Swapping residues in a nanobody against the exodeoxyribonuclease 7 small subunit

The target is the bacterial exodeoxyribonuclease 7 small subunit: MKFEDGLKKLENIVKTLDDGKIPLDEALNLFKEGLALTKELSKRLDEIEKKVEILIKKEDDVIEKKPFLQEE

The starting nanobody, numbered sequentially along its chain, is: QVQLQESGGGLVQAGGSLRLSCAASGRTSSAFAMGWFRQAPGKEREFVATIYLITGTTYYTDSVKGRFTISRDNAKNTVYLQMNSLKPDDTAVYYCAASGTPTTLRSQRRANIYWGQGTQVTVSS

Structure prediction before any mutation:
């Protein structure tokens, strides 16, 4: 699931809970759905952050021209 | 907009088993739950089973508990209904359904329910 689609689903869950006219058993199920989605989205943000750190390190390596001049 | 395609229906002897499949396509990320309904001739469409797509929580109508199992494969956007110990009373057209709102599939009044075309299940005695 795309991250942006997950955010839209979470927004719809929150709106439905906030609007307030659902039975308690539905509200409990919906709250559980929202918590699981929040956990999934948080995990994806962590994974994205790690990939960005890797790409920044690769860009630094590509920009640096001097490693082969160190006595070859 | 979610499109649903059922498969796996057919003719089976009482006590037998069938597995129904429902493949979802289109804006499948908008679905909150999927499930199965059935309609016997001359009767109203009735709820059979549902699964919530994030947690995997399941609910069944009482007449199928212990005999039917709903499951999902989120990678394929597909849900399955494993039907065991089939009875003649299970004879019906089985419809796949998807909810585009965060409410239960058990209420047919919801405006954002997407329906498949149905698959016939016939259980002979």
């Amino acid at each position: 699931m795309k991250f942006e689609d997950g955010l839209k689903k979470l927004e719809n869950i929150v709106k439905t809970l906030d609007d307030g006219k659902i039975p308690l058993d539905e509200a409990l199920n919906l709250f559980k759905e929202g918590l699981a989605l929040t956990k999934e989205l948080s995990k994806r943000l962590d994974e994205i952050e790690k990939k960005v750190e890797i790409l920044i390190k690769k860009e630094d390596d590509v920009i640096e021209k001097k490693p082969f001049l160190q006595e070859e | 907009q979610v499109q649903l395609q059922e498969s796996g229906g057919g003719l089976v002897q009482a006590g037998g088993s069938l597995r129904l499949s429902c493949a979802a396509s289109g804006r499948t990320s908008s679905a909150f739950a999927m499930g199965w309904f059935r309609q016997a001739p001359g009767k109203e469409r009735e709820f059979v089973a549902t699964i919530y797509l994030i947690t995997g929580t399941t609910y069944y109508t009482d007449s199928v508990k212990g005999r039917f199992t709903i499951s999902r494969d989120n990678a394929k956007n597909t849900v399955y209904l494993q039907m065991n110990s089939l009875k003649p009373d299970d004879t019906a057209v089985y419809y796949c359904a998807a909810s585009g709102t965060p409410t239960t599939l058990r209420s047919q009044r919801r405006a954002n329910i997407y329906w498949g075309q149905g698959t016939q299940v016939t259980v002979s005695s």

All structures and binding effects described here are predicted by computer, and none is measured in a laboratory.

What does F32S/T104S, a pair of serine swaps in CDR1 and CDR3, do?

Prediction: It is harmful, leaving no reliable binding pose. In the starting nanobody, F32 rests against the target's K9 and I13, and T104 against its E26. Serine lacks both phenylalanine's ring and threonine's methyl group, so lost packing is a plausible cause at either site.

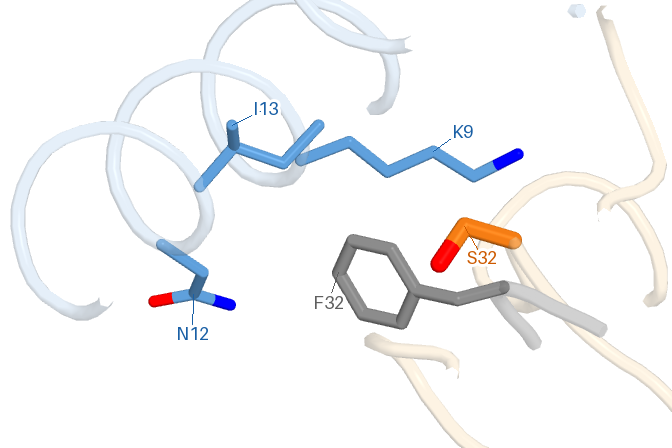
F32S beside target K9, N12 and I13, with the old side chain in gray, the new one in orange and target residues in blue. Dashes in these pictures mark polar contacts in a single prediction; the text follows the consensus of the predictions, so the two can differ.

How does the CDR2 mutant I54R/T55N fare?

Prediction: It destabilizes the complex, and its placement becomes uncertain. I54 originally lies against target E33, A36 and L37, while T55 touches target K32 and hydrogen-bonds to E33. Arginine might seem a natural partner for a glutamate, but here it would also bring charge to a small hydrophobic patch.

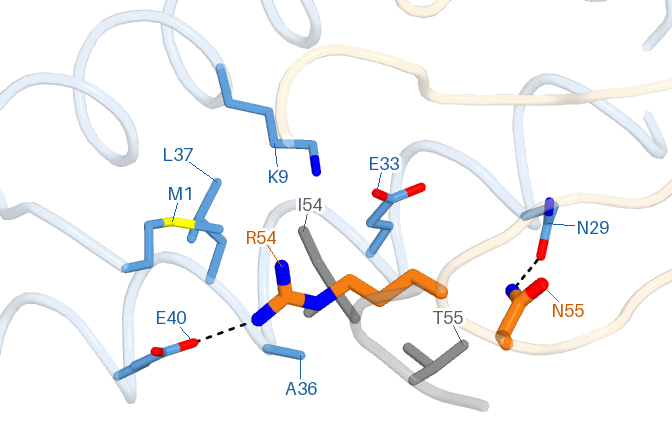
I54R/T55N near target E33, A36 and L37.

What about S29R/Y59N/T104R, with a swap in each CDR?

Prediction: The combination is harmful. The nanobody's S29 and Y59 make hydrogen bonds to target D5 and N29, respectively, and T104 leans on target E26. Both arginines replace residues next to acidic side chains, yet no dependable pose emerges. Their bulk may outweigh any attraction, or asparagine may be too short to replace the tyrosine.

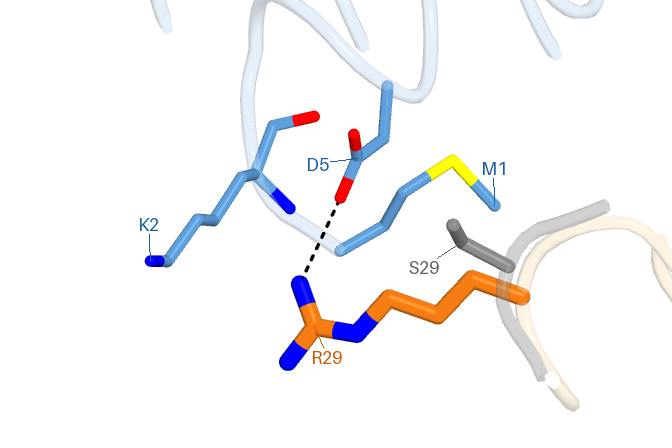
S29R with target M1, K2 and D5.

What happens to CDR2 with T55P/Y59H?

Prediction: The complex is destabilized, and the mutant has no clear docking position. T55 hydrogen-bonds to target E33 through both its side chain and its backbone, whereas proline has neither a hydroxyl nor a backbone NH. Histidine can form hydrogen bonds, but may not reach target N29 as Y59 does.

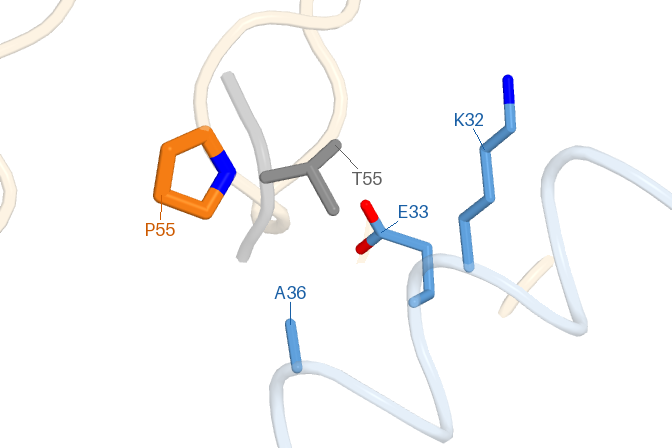
T55P overlaid on the earlier design's pose, beside target K32, E33 and A36.

How do the two aromatic swaps of I54F/T104Y play out?

Prediction: They are harmful together, with the binding geometry left unresolved. Phenylalanine preserves the hydrophobic character of I54 beside target A36 and L37, but trades a branched chain for a flat ring. Tyrosine is much larger than the threonine against target E26. Shape may be the difficulty at either spot.

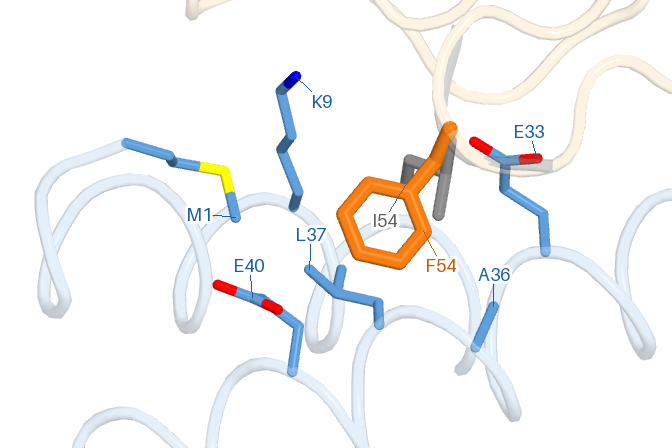
I54F near target E33, A36 and L37.

What is the effect of S29E/T103R, in CDR1 and CDR3?

Prediction: This mutant is helpful. T103 only grazes target E26, whereas R103 forms a salt bridge with it and also lies against I22, in a target loop. Arginine suits such a site, offering a hydrocarbon stem for packing and a positive tip for the acid.

The nanobody's E29 keeps the backbone hydrogen bond to target K9 and still touches target D5, but exchanges serine's hydrogen bond to D5 for a close approach of like charges. R103 therefore looks the likelier source of the gain, although neither swap is tested alone. Both carry forward in the parent sequence, the best design so far.

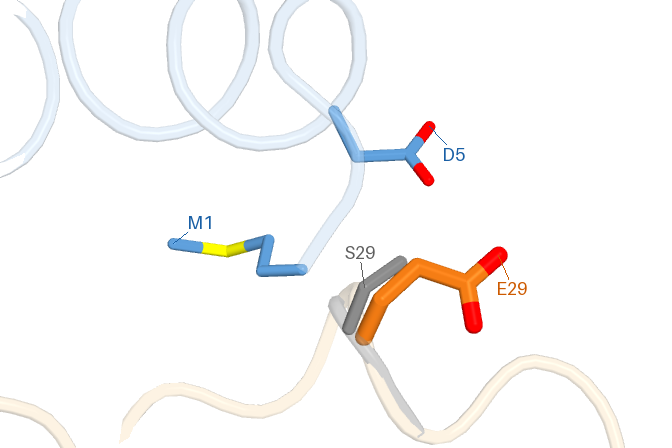
S29E next to target M1 and D5.

On this background, what does F32N/R103V do?

Prediction: It destabilizes the complex. Asparagine replaces the ring that covers target K9 and I13 with a small polar group, and valine cannot form R103's salt bridge to target E26. Either change could explain why the mutant cannot be placed with confidence.

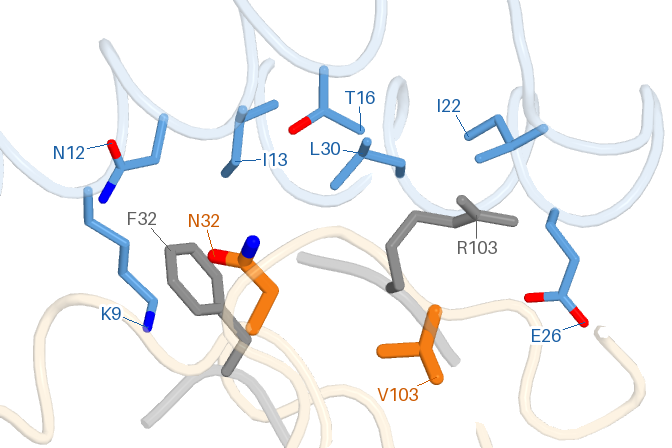
F32N/R103V with target K9, I13, I22 and E26.

How does Y59S/R103K/T104K compare with the parent sequence?

Prediction: It is very harmful, and no trustworthy pose remains. Lysine keeps the charge at 103 but lacks arginine's broad, flat tip. The second lysine replaces T104, which nestles against target E26 and makes a backbone hydrogen bond to it, while serine is probably too short to reach target N29 from 59. More positive charge near E26 is not enough to carry this combination.

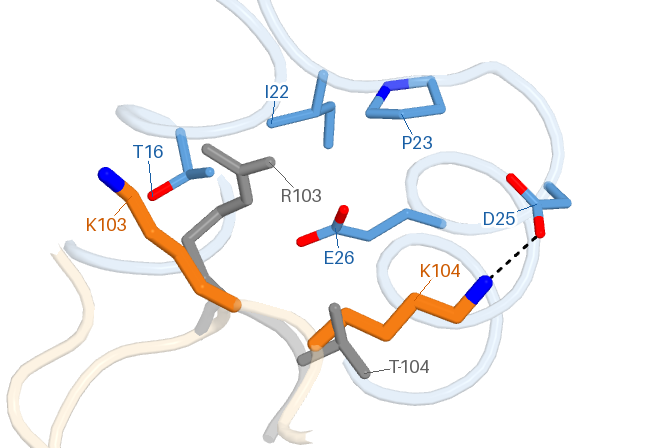
R103K/T104K near target I22, P23 and E26.

What comes of E29N/I54R/T55H, spanning CDR1 and CDR2?

Prediction: The complex is strongly destabilized, with no settled orientation. Neutralizing the nanobody's E29 should ease repulsion from target D5. However, the mutant also gives up I54's packing on target A36 and L37 and the T55 hydroxyl that bonds to target E33, which may cost much more.

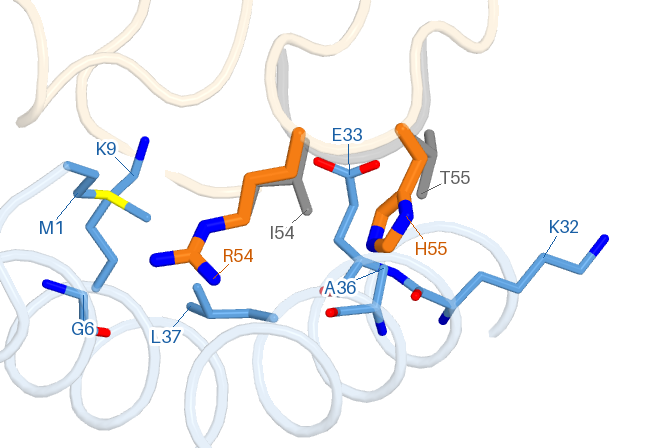
I54R/T55H overlaid on the earlier design's pose, near target K32, E33, A36 and L37.

What if the swaps are A31W in CDR1 and I54H in CDR2?

Prediction: The pair is very harmful and yields no credible pose. A31 sits close enough to target K9 for a backbone hydrogen bond, so tryptophan may crowd the approach. Histidine, meanwhile, puts a polar ring where isoleucine meets the target's nonpolar A36 and L37.

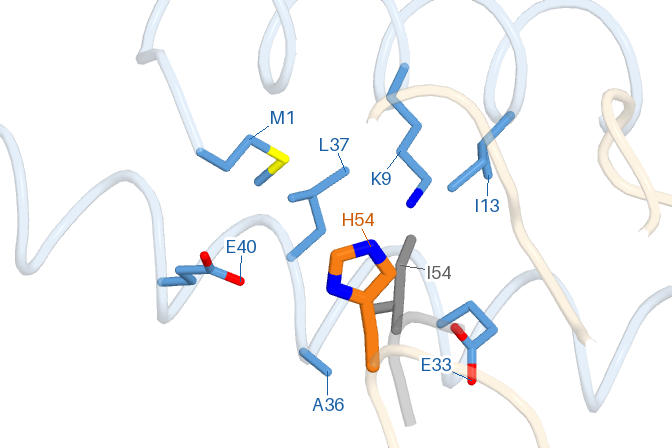
I54H with target E33, A36 and L37.

How does E29A/P102W, in CDR1 and CDR3, turn out?

Prediction: It greatly destabilizes the complex, leaving the docking in doubt. P102 fits against the target's helical residues N12, I13, T16 and L30. Its compact ring also restrains the CDR3 backbone, so tryptophan could upset both fit and loop shape. Alanine at 29 removes the like charge beside target D5, but offers less surface to pack there.

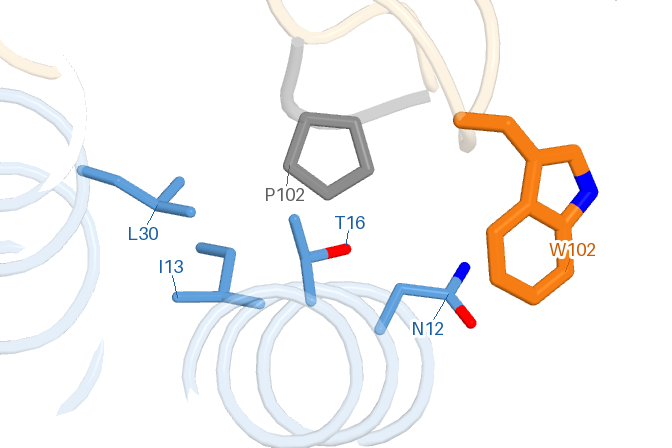
P102W overlaid on the earlier design's pose, among target N12, I13, T16 and L30.

What does L53H/Y59F do to the CDR2 side?

Prediction: It is harmful. L53 only brushes target E33, so its contacts say little about why the pose becomes unreliable. Y59F removes just the hydroxyl, and with it the means to hydrogen-bond to target N29. That is a reasonable suspect, though histidine may contribute.

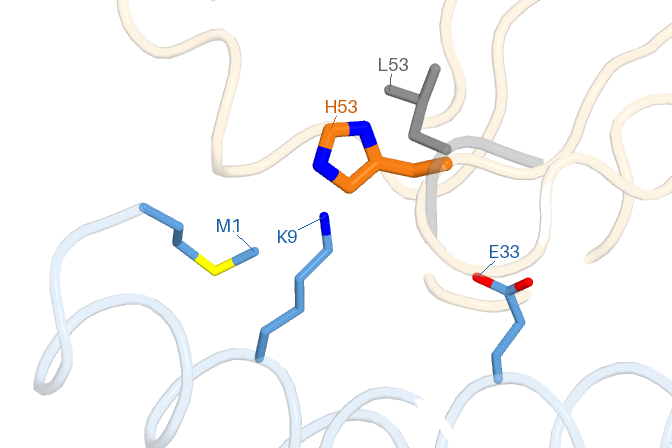
L53H near target M1, K9 and E33.

And A31E/Y52N, in CDR1 and CDR2?

Prediction: This mutant is very harmful, with no well-defined binding mode. Glutamate at 31 could in principle pair with target K9, but alanine makes that contact through its backbone, and a longer side chain may not fit. Asparagine may be too short to reproduce Y52's packing on target E33.

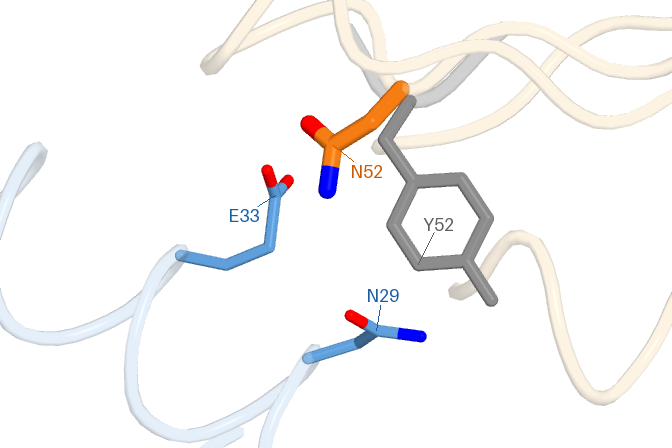
Y52N overlaid on the earlier design's pose, beside target N29 and E33.

What follows from the two acidic swaps of S30D/L53E?

Prediction: They stabilize the complex. Position 30 in CDR1 has no consistent contact with the target before or after. E53 in CDR2 skims target E33, as leucine does, and now also target K9. A weak attraction to that lysine is possible, but the contacts do not really explain the gain. Both swaps join the parent sequence.

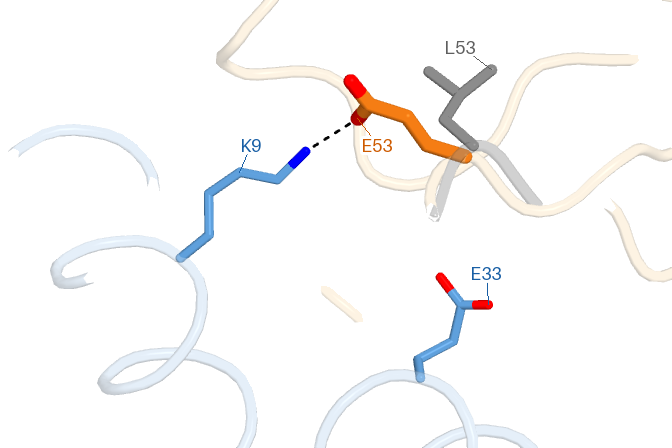
L53E with target K9 and E33.

How does T55D/R103A fare from there?

Prediction: It is strongly destabilizing, and the nanobody's position is unclear. Aspartate sets a negative charge where T55 hydrogen-bonds to target E33. Alanine removes the arginine that touches target I22 and pairs with E26. Both changes seem poorly matched to these acidic sites.

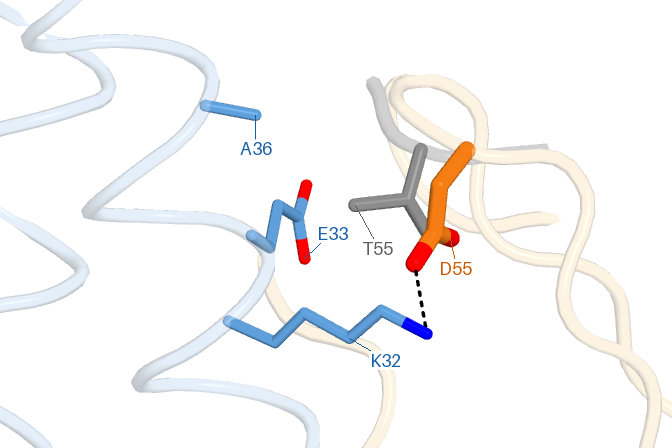
T55D beside target K32, E33 and A36.

What about T55N/Y59F, two neutral swaps in CDR2?

Prediction: They are very harmful in combination, giving no convincing pose. Each removes a hydroxyl that bonds to the target, T55's to E33 and Y59's to N29. Asparagine can donate hydrogen bonds too, but its different shape may put the donor in the wrong place.

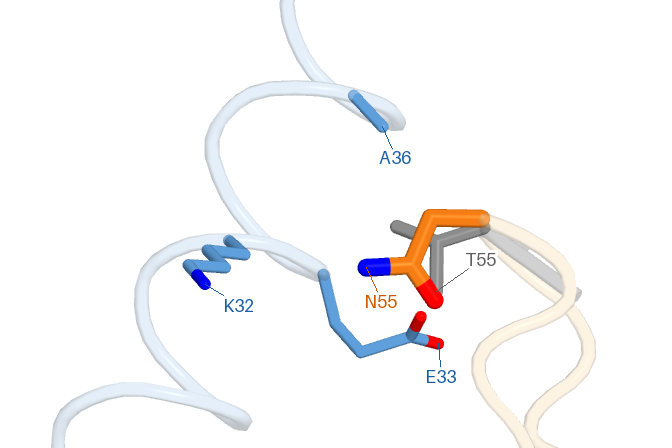
T55N overlaid on the earlier design's pose, near target K32, E33 and A36.

What happens when CDR3 takes R103S/T104R/A111S?

Prediction: The complex is greatly destabilized and cannot be modelled reliably. The mutant in effect moves the arginine one place along, giving up R103's salt bridge and replacing T104, both at target E26. Neighboring side chains point in different directions, so the charge probably cannot do the same job. A111 has no regular target contact to lose.

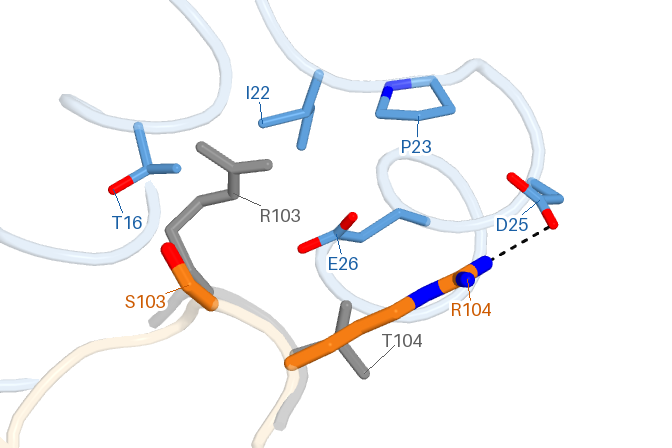
R103S/T104R near target I22, P23 and E26.

What does Y52R/G100T/L105M do across CDR2 and CDR3?

Prediction: It is very helpful. Y52 lies against target N29 and E33; R52 keeps the packing on E33 and adds a salt bridge to it. Positions 100 and 105 make no lasting target contact in either design. The salt bridge is the most visible explanation, but the other swaps could help by shaping CDR3, and none is isolated.

The interface also shifts. R103 gains contact with target T16, and the nanobody's D30 comes close to the like-charged target D5. I54 and T55 lose their backbone hydrogen bonds to target E33, and I54 leaves target A36. All three swaps pass into the parent sequence.

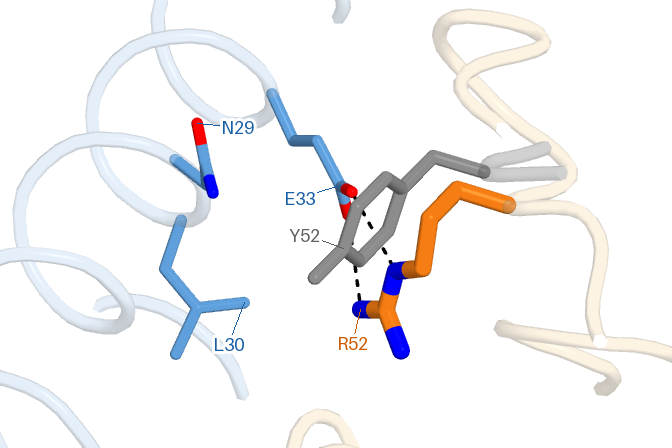
Y52R with target N29, L30 and E33.

What is the result of the polar swaps F32Q/I54N?

Prediction: They are very harmful, and the pose is no longer dependable. In the parent sequence, F32 spreads over target K9, N12 and I13, and I54 rests on target E33. Replacing both with amides probably sacrifices useful nonpolar packing.

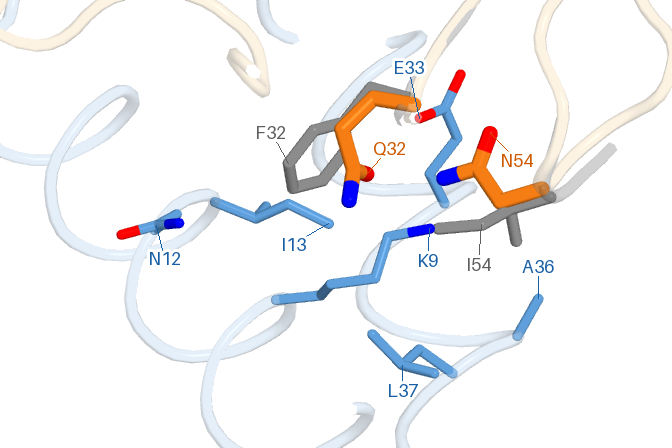
F32Q/I54N overlaid on the earlier design's pose, near target K9, N12, I13 and E33.

The best design overall carries S29E/S30D/Y52R/L53E/G100T/T103R/L105M. It is predicted to bind far better than the starting nanobody, with moderate confidence in the modelled interface.

Its sequence is: QVQLQESGGGLVQAGGSLRLSCAASGRTEDAFAMGWFRQAPGKEREFVATIREITGTTYYTDSVKGRFTISRDNAKNTVYLQMNSLKPDDTAVYYCAASTTPRTMRSQRRANIYWGQGTQVTVSS

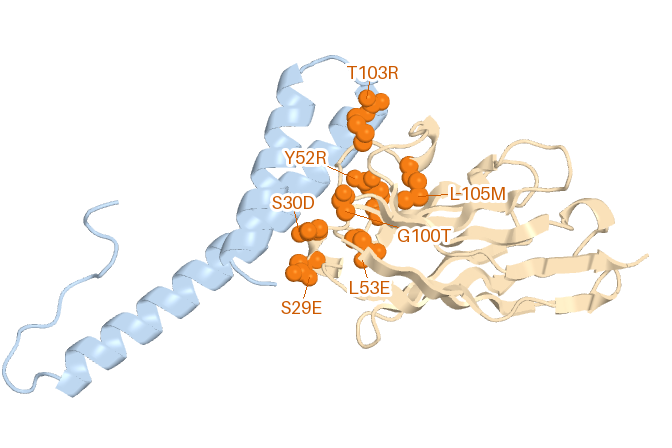
The final complex, with the target in pale blue, the nanobody in pale orange and side chains that differ from the start as orange spheres.

So what does this target want? The predictions favor arginines at nanobody positions 52 and 103, forming salt bridges to target E33 and E26. Between those acids and the target's first helix, they favor packing from an aromatic F32 on target K9, N12 and I13, and a compact P102 on target N12, I13, T16 and L30. They also favor keeping branched I54 and T55 against target E33, a small T104 against target E26, and Y59 with its hydrogen bond to target N29. In CDR1, R27 pairs with target D5, while E29 and the small A31 bond to target K9 through their backbones. The acids at 29 and 30 are tolerated near D5, with no evidence that either helps alone.

The predictions argue against adding positive charge indiscriminately, since every mutant with arginine at 54, or arginine or lysine at 104, fares worse. They also disfavor bulky rings at 31, 102 and 104, polar replacements for F32 and I54, and losing R103 or the hydroxyls at 55 and 59. Every mutant combines several swaps, so these preferences are inferences from recurring patterns and modelled contacts.